Scientist: The target is an acyltransferase from Morganellaceae, possibly a single domain of it: MYFLKIFRTLFSFLSTLFYTVIFFPRIKINPLRSRFIGTVSIQRGQLCIGNGFIGRSGLFINIDSGIARIGNKVFINRNTSINCRQCVDIGNNTIIGENVKIYDHDHDYKAGYPKLRDQFITMPVTIGNNVWIGSNVTILKGVNIGSGSIISAGSVVFNDVPDNTIFIQKKDNQFINIYEK

The starting design is a 93-residue minibinder: MKSPKMAFFELVAAVGKDLFPEYGEFADTLAEIVDDSDSNEEFMELLIEYLEDMSEEELEEFDDFFEEVRDMDLPELAKKYGINIKFEIQDAN

Co-folded model of the target and the binder:
């Protein structure tokens, strides 16, 4: 097990260094202090990552525009994605579970069919300090998750969560025809 | 008094020890981290160190443990174990 951990650490360093070089100067990270295994794609904008960051395999950070900021001592589990068009802020000492999806945008459904592909509504996402986000959580545009909070696994978060709050979601199905007025 | 987050993990540990013996090692470690922590920041730092050392298989098992606990009536169990937690339940619909 220690042998596999050493390889994971080395590979994470090389992965991080590679993306830092490829996207210079749009990625601000110290590869000696912060590491991830995954994919970064930046069209326009910046990625800022503090020290002590650990991103496990399959992490996907896609910045079409704007800024994604990740604080110090953040752990992001496997297959989680950050999808940024305006601003995604993640505070210090925050743990994000496996297969989490973070979006600060959505398609503008009122723009009509041809423009739907090219039109987005963006609203910043903020995740505070000392937050625990459970696995398979989706965080939608404009959400502010207060510091010290827990988001229960499997939640779809579309409202703000106060500080120091345990968020548990109950779900009922509703069906609304998108062509009705 | 423990923070709501640390009390939540105390509950998860109690549930694990009592109802899910296959996750007993995770439960024992979580309880230990709660007991050793004096602040949310310290708790999160210790928890991150624990997660960092896990293999991919251990991370998957740890996530499975939390999914099992998620499906339970946590407010009722908190009463049973005498753990003082205030839950904020919000409808998704």
């Amino acid at each position: 097990m220690y042998f596999l951990k050493i390889f994971r650490t080395l590979f994470s360093f090389l992965s991080t260094l590679f993306y830092t070089v490829i996207f210079f100067p749009r990625i601000k990270i110290n590869p000696l202090r912060s590491r991830f295994i995954g994919t970064v794609s930046i069209q326009r904008g910046q990625l800022c990552i503090g020290n002590g960051f650990i991103g496990r395999s399959g992490l996907f950070i896609n910045i079409d525009s704007g800024i994604a900021r990740i604080g110090n001592k953040v752990f992001i589990n496997r297959n989680t994605s950050i999808n940024c068009r305006q601003c995604v802020d993640i505070g210090n000492n925050t743990i994000i579970g496996e297969n989490v999806k973070i979006y600060d945008h959505d398609h503008d459904y009122k723009a009509g069919y041809p423009k739907l592909r090219d039109q987005f509504i963006t609203m910043p996402v903020t995740i505070g300090n000392n937050v625990w986000i459970g696995s398979n959580v989706t965080i939608l545009k404009g959400v502010n998750i207060g510091s010290g909070s827990i988001i229960s696994a499997g939640s779809v978060v579309f409202n703000d969560v106060p500080d120091n709050t345990i968020f548990i979601q109950k779900k009922d199905n509703q069906f609304i025809n998108i062509y009705e007025k | 008094m423990k923070s709501p987050k640390m009390a939540f993990f105390e509950l998860v540990a109690a549930v694990g020890k009592d109802l899910f013996p296959e996750y007993g090692e995770f439960a024992d470690t979580l309880a230990e981290i709660v007991d050793d922590s004096d602040s949310n920041e310290e708790f999160m730092e210790l928890l991150i160190e624990y997660l960092e050392d896990m293999s991919e298989e251990e991370l998957e098992e740890f996530d499975d443990f939390f999914e099992e606990v998620r499906d339970m009536d946590l407010p009722e169990l908190a009463k049973k174990y005498g753990i003082n937690i205030k839950f904020e339940i919000q409808d998704a619909n």

Where does it sit?

Colleague: Its helices cover the target's Phe75, Ile95, Trp132 and Ile150, beside a basic patch that includes Lys5, Arg8 and Arg56. Its C-terminal strand pairs with the target's backbone from Ile166 to Lys170. All structures and binding outcomes here are computed, not measured.

Scientist: Take the binder with lysine in place of Glu32 and glutamine in place of Leu59. Does that raise binding?

Colleague: It doesn't; it lowers predicted binding. Leu59, in helix 4, rests against the target's Arg56 and Phe75, while glutamine turns to the target's Asn77 and Glu98. Losing that nonpolar cover is the likelier cause, since position 32 has no steady contact either way.

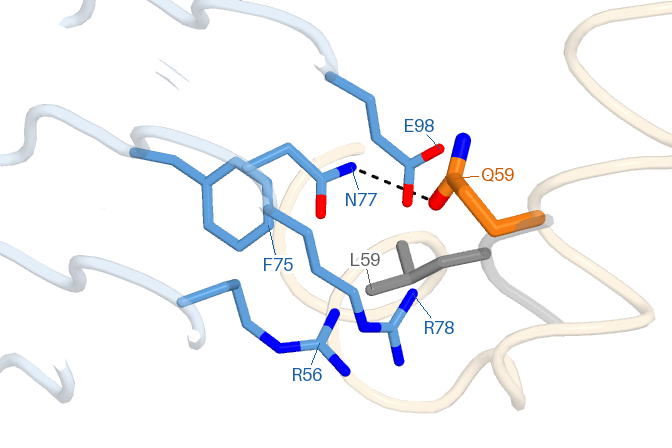
Glutamine in place of Leu59 near the target's Arg56, Phe75, Asn77 and Glu98, with the old side chain gray, the new one orange and target residues blue. Dashes in these pictures mark polar contacts in a single prediction; the text counts only contacts that most of the models share.

Scientist: Any binding penalty from valine in place of Arg70 and leucine in place of Asn93?

Colleague: None predicted, and no bonus either. Valine, in helix 4, loses arginine's contact with the target's Ala153 and only grazes Ser152. At the binder's tip, leucine trades a hydrogen bond to the target's Asp172 backbone for contact with Phe158. The starting design stays the running best.

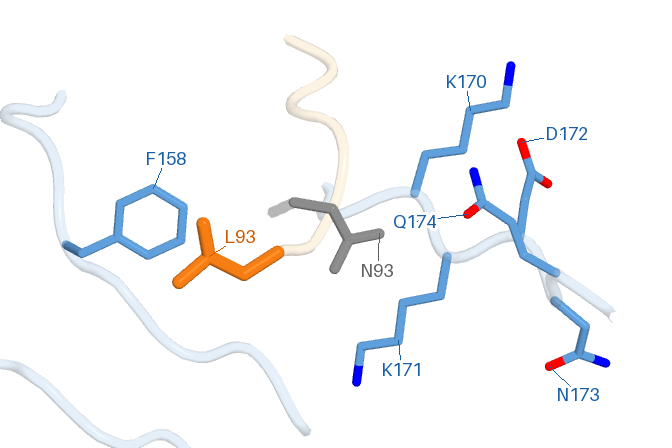
Leucine in place of Asn93, with the target's Phe158 and Asp172.

Scientist: Do glutamine in place of Met54 and leucine in place of Phe66 impair binding?

Colleague: Yes, modelled binding is impaired. Loop position 54 keeps its backbone hydrogen bond to the target's Arg56, and leucine, in helix 4, still meets the target's Trp132. The contacts leave the drop largely unexplained.

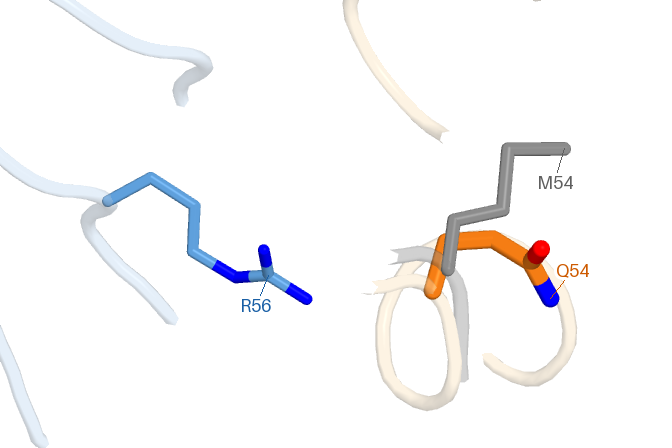
Glutamine in place of Met54, with the target's Arg56.

Scientist: What happens with tyrosine in place of both Phe66 and Glu67?

Colleague: Binding is predicted to deteriorate. Tyr66 leaves the target's Trp132 and hydrogen-bonds to the Ala153 backbone. Tyr67 keeps the bond to the target's Asn136 and adds one to the Ser135 backbone. The new polar contacts may not repay the lost ring contact, though either change could be responsible.

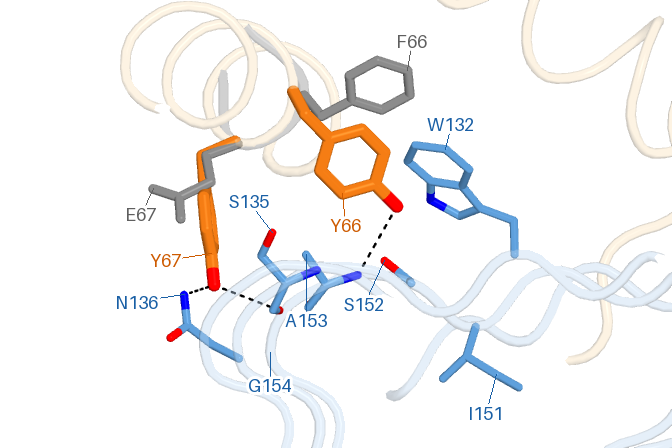
Tyrosines in place of Phe66 and Glu67, with the target's Trp132, Ser135, Asn136 and Ala153.

Scientist: Say whether phenylalanine in place of Glu52 raises binding.

Colleague: It doesn't; predicted binding falls sharply. Glu52, in helix 3, touches the target's Ile54 and makes a backbone hydrogen bond to Arg8. The mutant cannot be placed reliably, so its contacts are unknown. A bulky, uncharged ring plausibly suits this basic patch poorly.

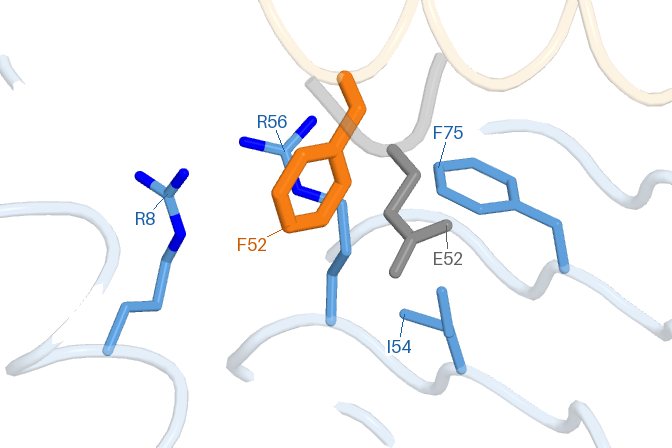
Phenylalanine in place of Glu52, with the target's Arg8, Ile54, Arg56 and Phe75.

Scientist: Is there a penalty for leucine in place of Met44 and glutamine in place of Arg70?

Colleague: Yes, a predicted penalty. Met44, in helix 3, lies across the target's Asn93, Thr94, Ile95 and Asn130, and the shorter, branched leucine misses Thr94 and Ile95. Gln70 keeps contact with the target's Ala153 and adds a hydrogen bond, so I suspect the loss of methionine's reach.

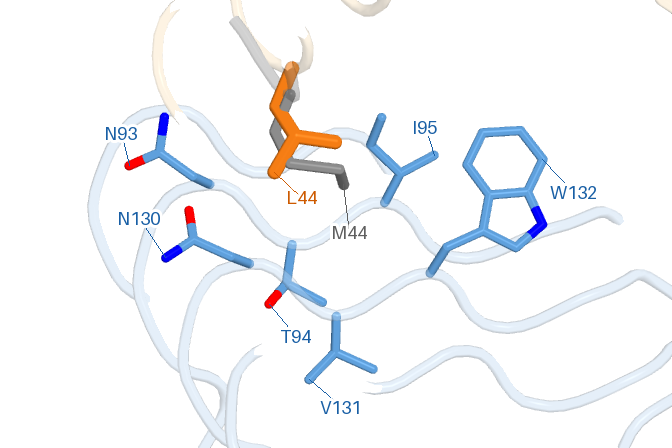
Leucine in place of Met44, with the target's Asn93, Thr94, Ile95 and Asn130.

Scientist: Do glutamine in place of Glu41 and leucine in place of Glu88 impair binding?

Colleague: No, they improve predicted binding, and this mutant becomes the running best. Position 41, in helix 3, only brushes the target before and after. In the strand, Leu88 retains the target's Thr165 and Ile166, gains Phe167, and extends the backbone pairing to Ile168. A nonpolar side chain probably suits that aromatic neighbour, but neither change is isolated.

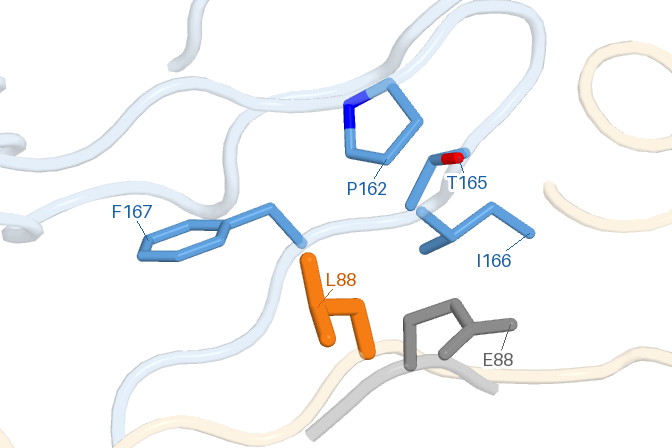
Leucine in place of Glu88, with the target's Thr165, Ile166 and Phe167.

Scientist: What happens when that binder carries glutamine in place of its own Lys5?

Colleague: Predicted binding stays level, so lysine remains. From helix 1, either residue hydrogen-bonds to the target's backbone at Asn130, Gly148 and Ser149 and touches Ile150. A neutral donor seems to serve as well as a charged one.

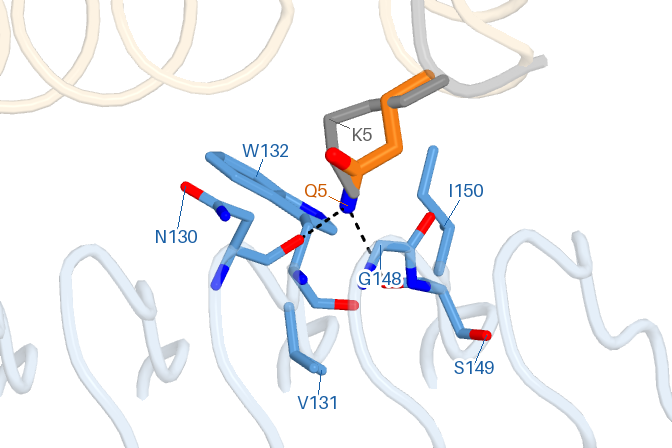
Glutamine in place of the binder's Lys5, with the target's Asn130, Gly148, Ser149 and Ile150.

Scientist: Does tyrosine in place of Glu52 raise binding?

Colleague: It doesn't; modelled binding drops. Tyrosine keeps the contacts with the target's Arg8 and Ile54, leans on its Lys5 and hydrogen-bonds to Thr9. But the binder's Asp63 loses a salt bridge to the target's Arg78, and Leu59 slips off Phe75. As with phenylalanine, replacing the acid with a ring seems costly, though the hydroxyl may soften the loss.

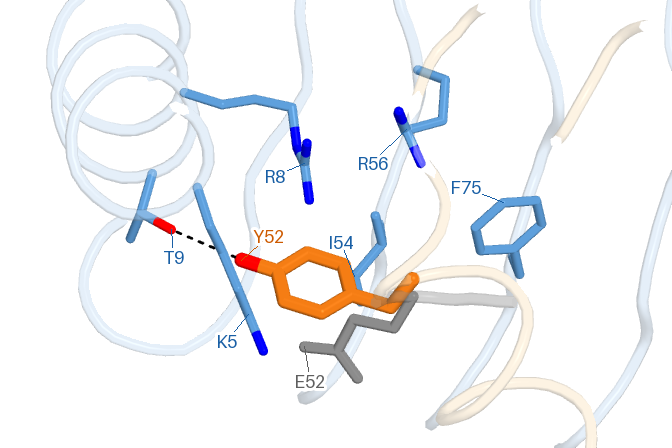
Tyrosine in place of Glu52, with the target's Lys5, Arg8, Thr9 and Ile54.

Scientist: Any penalty from aspartate in place of Glu52?

Colleague: None; it's a predicted bonus, and this is the new running best. Aspartate keeps glutamate's contacts and adds salt bridges to the target's Lys5, Arg8 and Arg35. The shorter side chain apparently positions the same charge better, outweighing some lost contact with the target's Phe75 and Trp132.

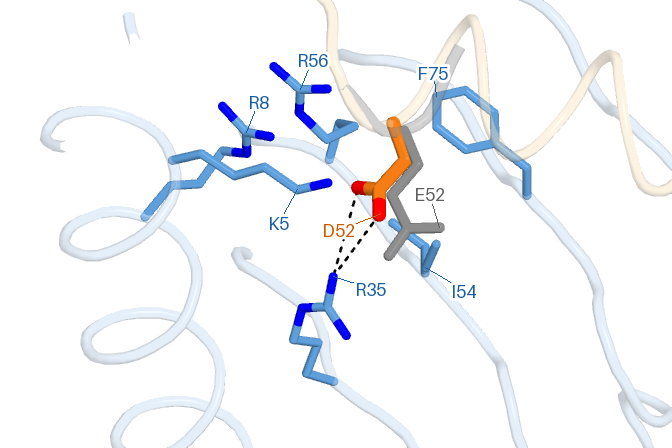
Aspartate in place of Glu52, with the target's Lys5, Arg8, Arg35 and Ile54.

Scientist: Is binding impaired by asparagine in place of the binder's Lys5 and leucine in place of Ile89?

Colleague: No; predicted binding is left intact, and the running best stands. Asparagine keeps the target's Asn130 and Ile150 but loses the backbone bonds to Gly148 and Ser149, which suggests those are dispensable. In the strand, position 89 shifts from the target's Lys170 to Ile168, which might compensate.

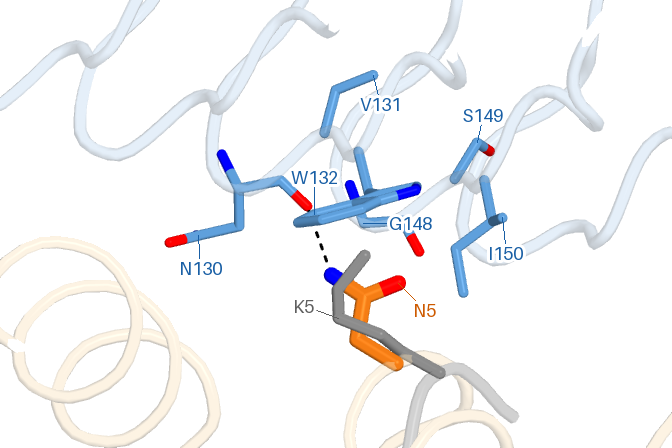
Asparagine in place of the binder's Lys5, with the target's Asn130, Gly148, Ser149 and Ile150.

Scientist: What happens with aspartate in place of Glu45 and methionine in place of Ile48?

Colleague: Binding is expected to deteriorate. Both sit in helix 3. Aspartate keeps the salt bridge to the target's Lys73 but loses the close fit against it and a hydrogen bond to the target's Asn93. Methionine retains isoleucine's partners, including the target's Phe75 and Ile95, and reaches Lys73 and Val74. Meanwhile the binder's Met44 loses the target's Asn93 and Thr94, so the helix may sit less well.

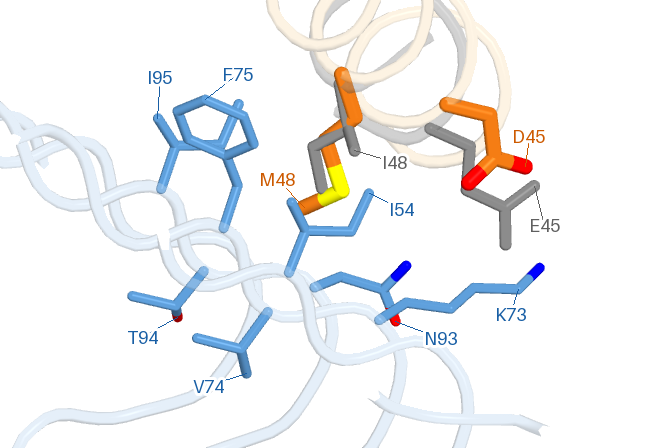
Aspartate in place of Glu45 and methionine in place of Ile48, with the target's Lys73, Phe75, Asn93 and Ile95.

Scientist: Say whether arginine in place of the binder's Lys5 and tyrosine in place of Leu74 raise binding.

Colleague: They don't; predicted binding is far lower. Arginine keeps the backbone bonds to the target's Asn130 and Gly148 but loses Ser149. Tyrosine, in helix 5, touches the target's Ile168 as leucine does. Both are bulkier, so crowding is possible, but the contacts don't account for so large a fall.

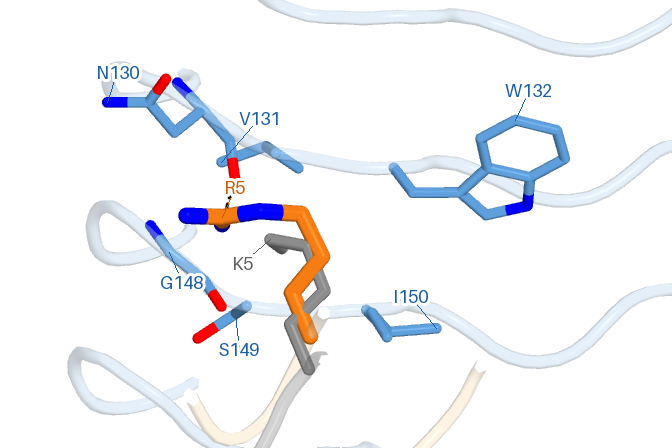
Arginine in place of the binder's Lys5, with the target's Asn130, Gly148, Ser149 and Ile150.

Scientist: Any penalty from phenylalanine in place of Leu47 and glutamate in place of Asp52?

Colleague: Yes, a large predicted penalty. Going back to glutamate forfeits the salt bridges to the target's Lys5, Arg8 and Arg35, consistent with the earlier preference for aspartate. Phenylalanine, in helix 3, meets the target's Ile95 just as leucine does, though its bulk may add to the cost.

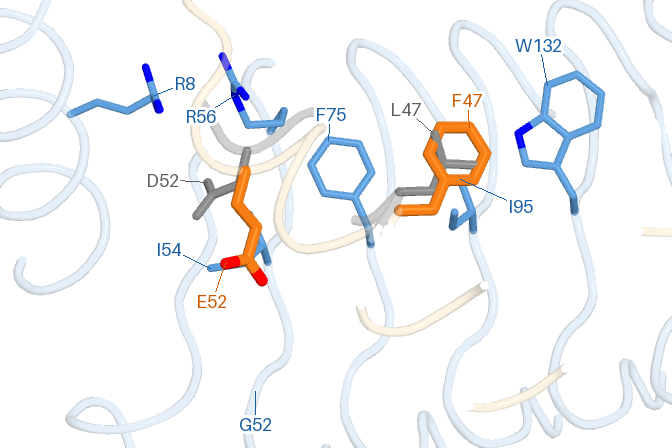
Phenylalanine in place of Leu47 and glutamate in place of Asp52, with the target's Arg8, Ile54 and Ile95.

Scientist: Does leucine in place of both Phe87 and Asp91 impair binding?

Colleague: Yes, modelled binding is severely impaired. Phe87, just before the strand, nestles against the target's Ile166 and Ile168, whereas leucine finds no steady partner. Position 91 moves from skimming the target's Phe158, Gln169 and Lys170 to touching Thr165. That suggests a displaced strand, perhaps for want of its aromatic anchor.

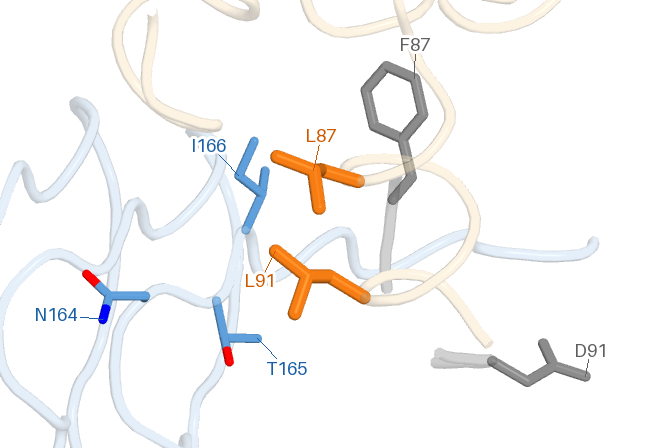
Leucines in place of Phe87 and Asp91, with the old binder laid onto the new pose beside the target's Asn164, Thr165 and Ile166.

Scientist: What happens with methionine in place of Phe66 and serine in place of Arg70?

Colleague: Binding is predicted to improve, making this the running best. Methionine stays against the target's Trp132, while serine only grazes Ser152 and Ala153. The binder's Leu47 regains the target's Trp132, and Leu59 regains Phe75. A flexible side chain beside a small one may let the helices settle closer, though the two changes can't be separated.

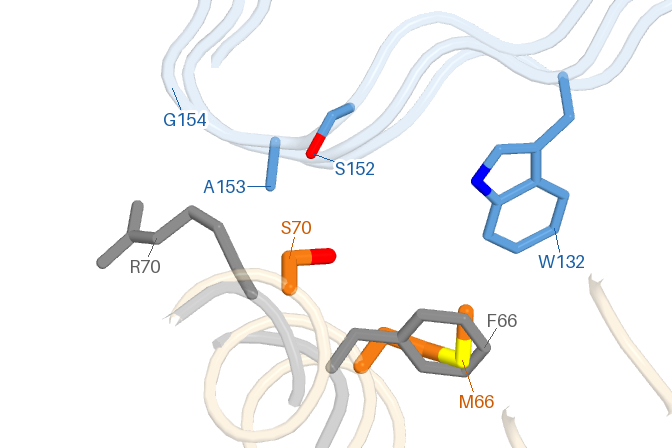
Methionine in place of Phe66 and serine in place of Arg70, with the target's Trp132, Ser152 and Ala153.

Scientist: Which design is best overall?

Colleague: The one carrying Gln41, Asp52, Met66, Ser70 and Leu88. It is predicted to bind far better than the start, with a confidently modelled interface: MKSPKMAFFELVAAVGKDLFPEYGEFADTLAEIVDDSDSNQEFMELLIEYLDDMSEEELEEFDDFMEEVSDMDLPELAKKYGINIKFLIQDAN

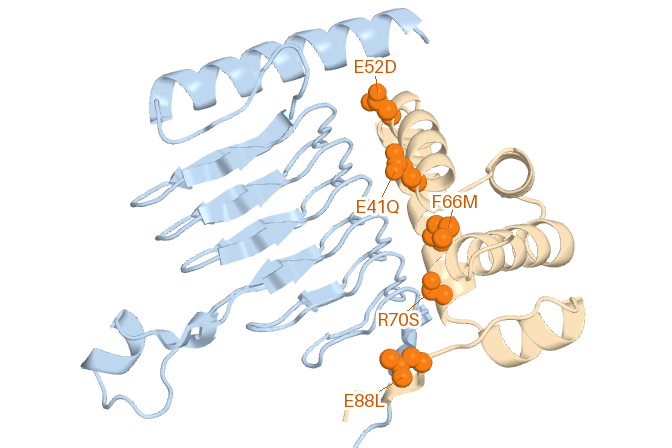
The final complex, with the target pale blue, the binder pale orange and side chains that differ from the start as orange spheres.

Scientist: So what does this target want from a binder?

Colleague: The predictions favor a short acid at binder position 52, facing the target's Lys5, Arg8 and Arg35. That is the clearest lesson, since the change stands alone. They also favor nonpolar cover over the target's Phe75, Ile95 and Trp132, from Met44, Leu47, Ile48, Leu59 and Met66, with Glu45 reaching the target's Lys73. At the strand, they favor backbone pairing, with Phe87 against the target's Ile166 and Ile168, and Leu88 against its Phe167. Binder position 5 accepts lysine or a neutral amide, and position 70 can be small.

The predictions argue against aromatic rings at 52. From paired changes, and so less firmly, they also disfavor polar side chains at 59 or 66, shorter ones at 44, 45 or 87, and extra bulk at 5, 47 or 74.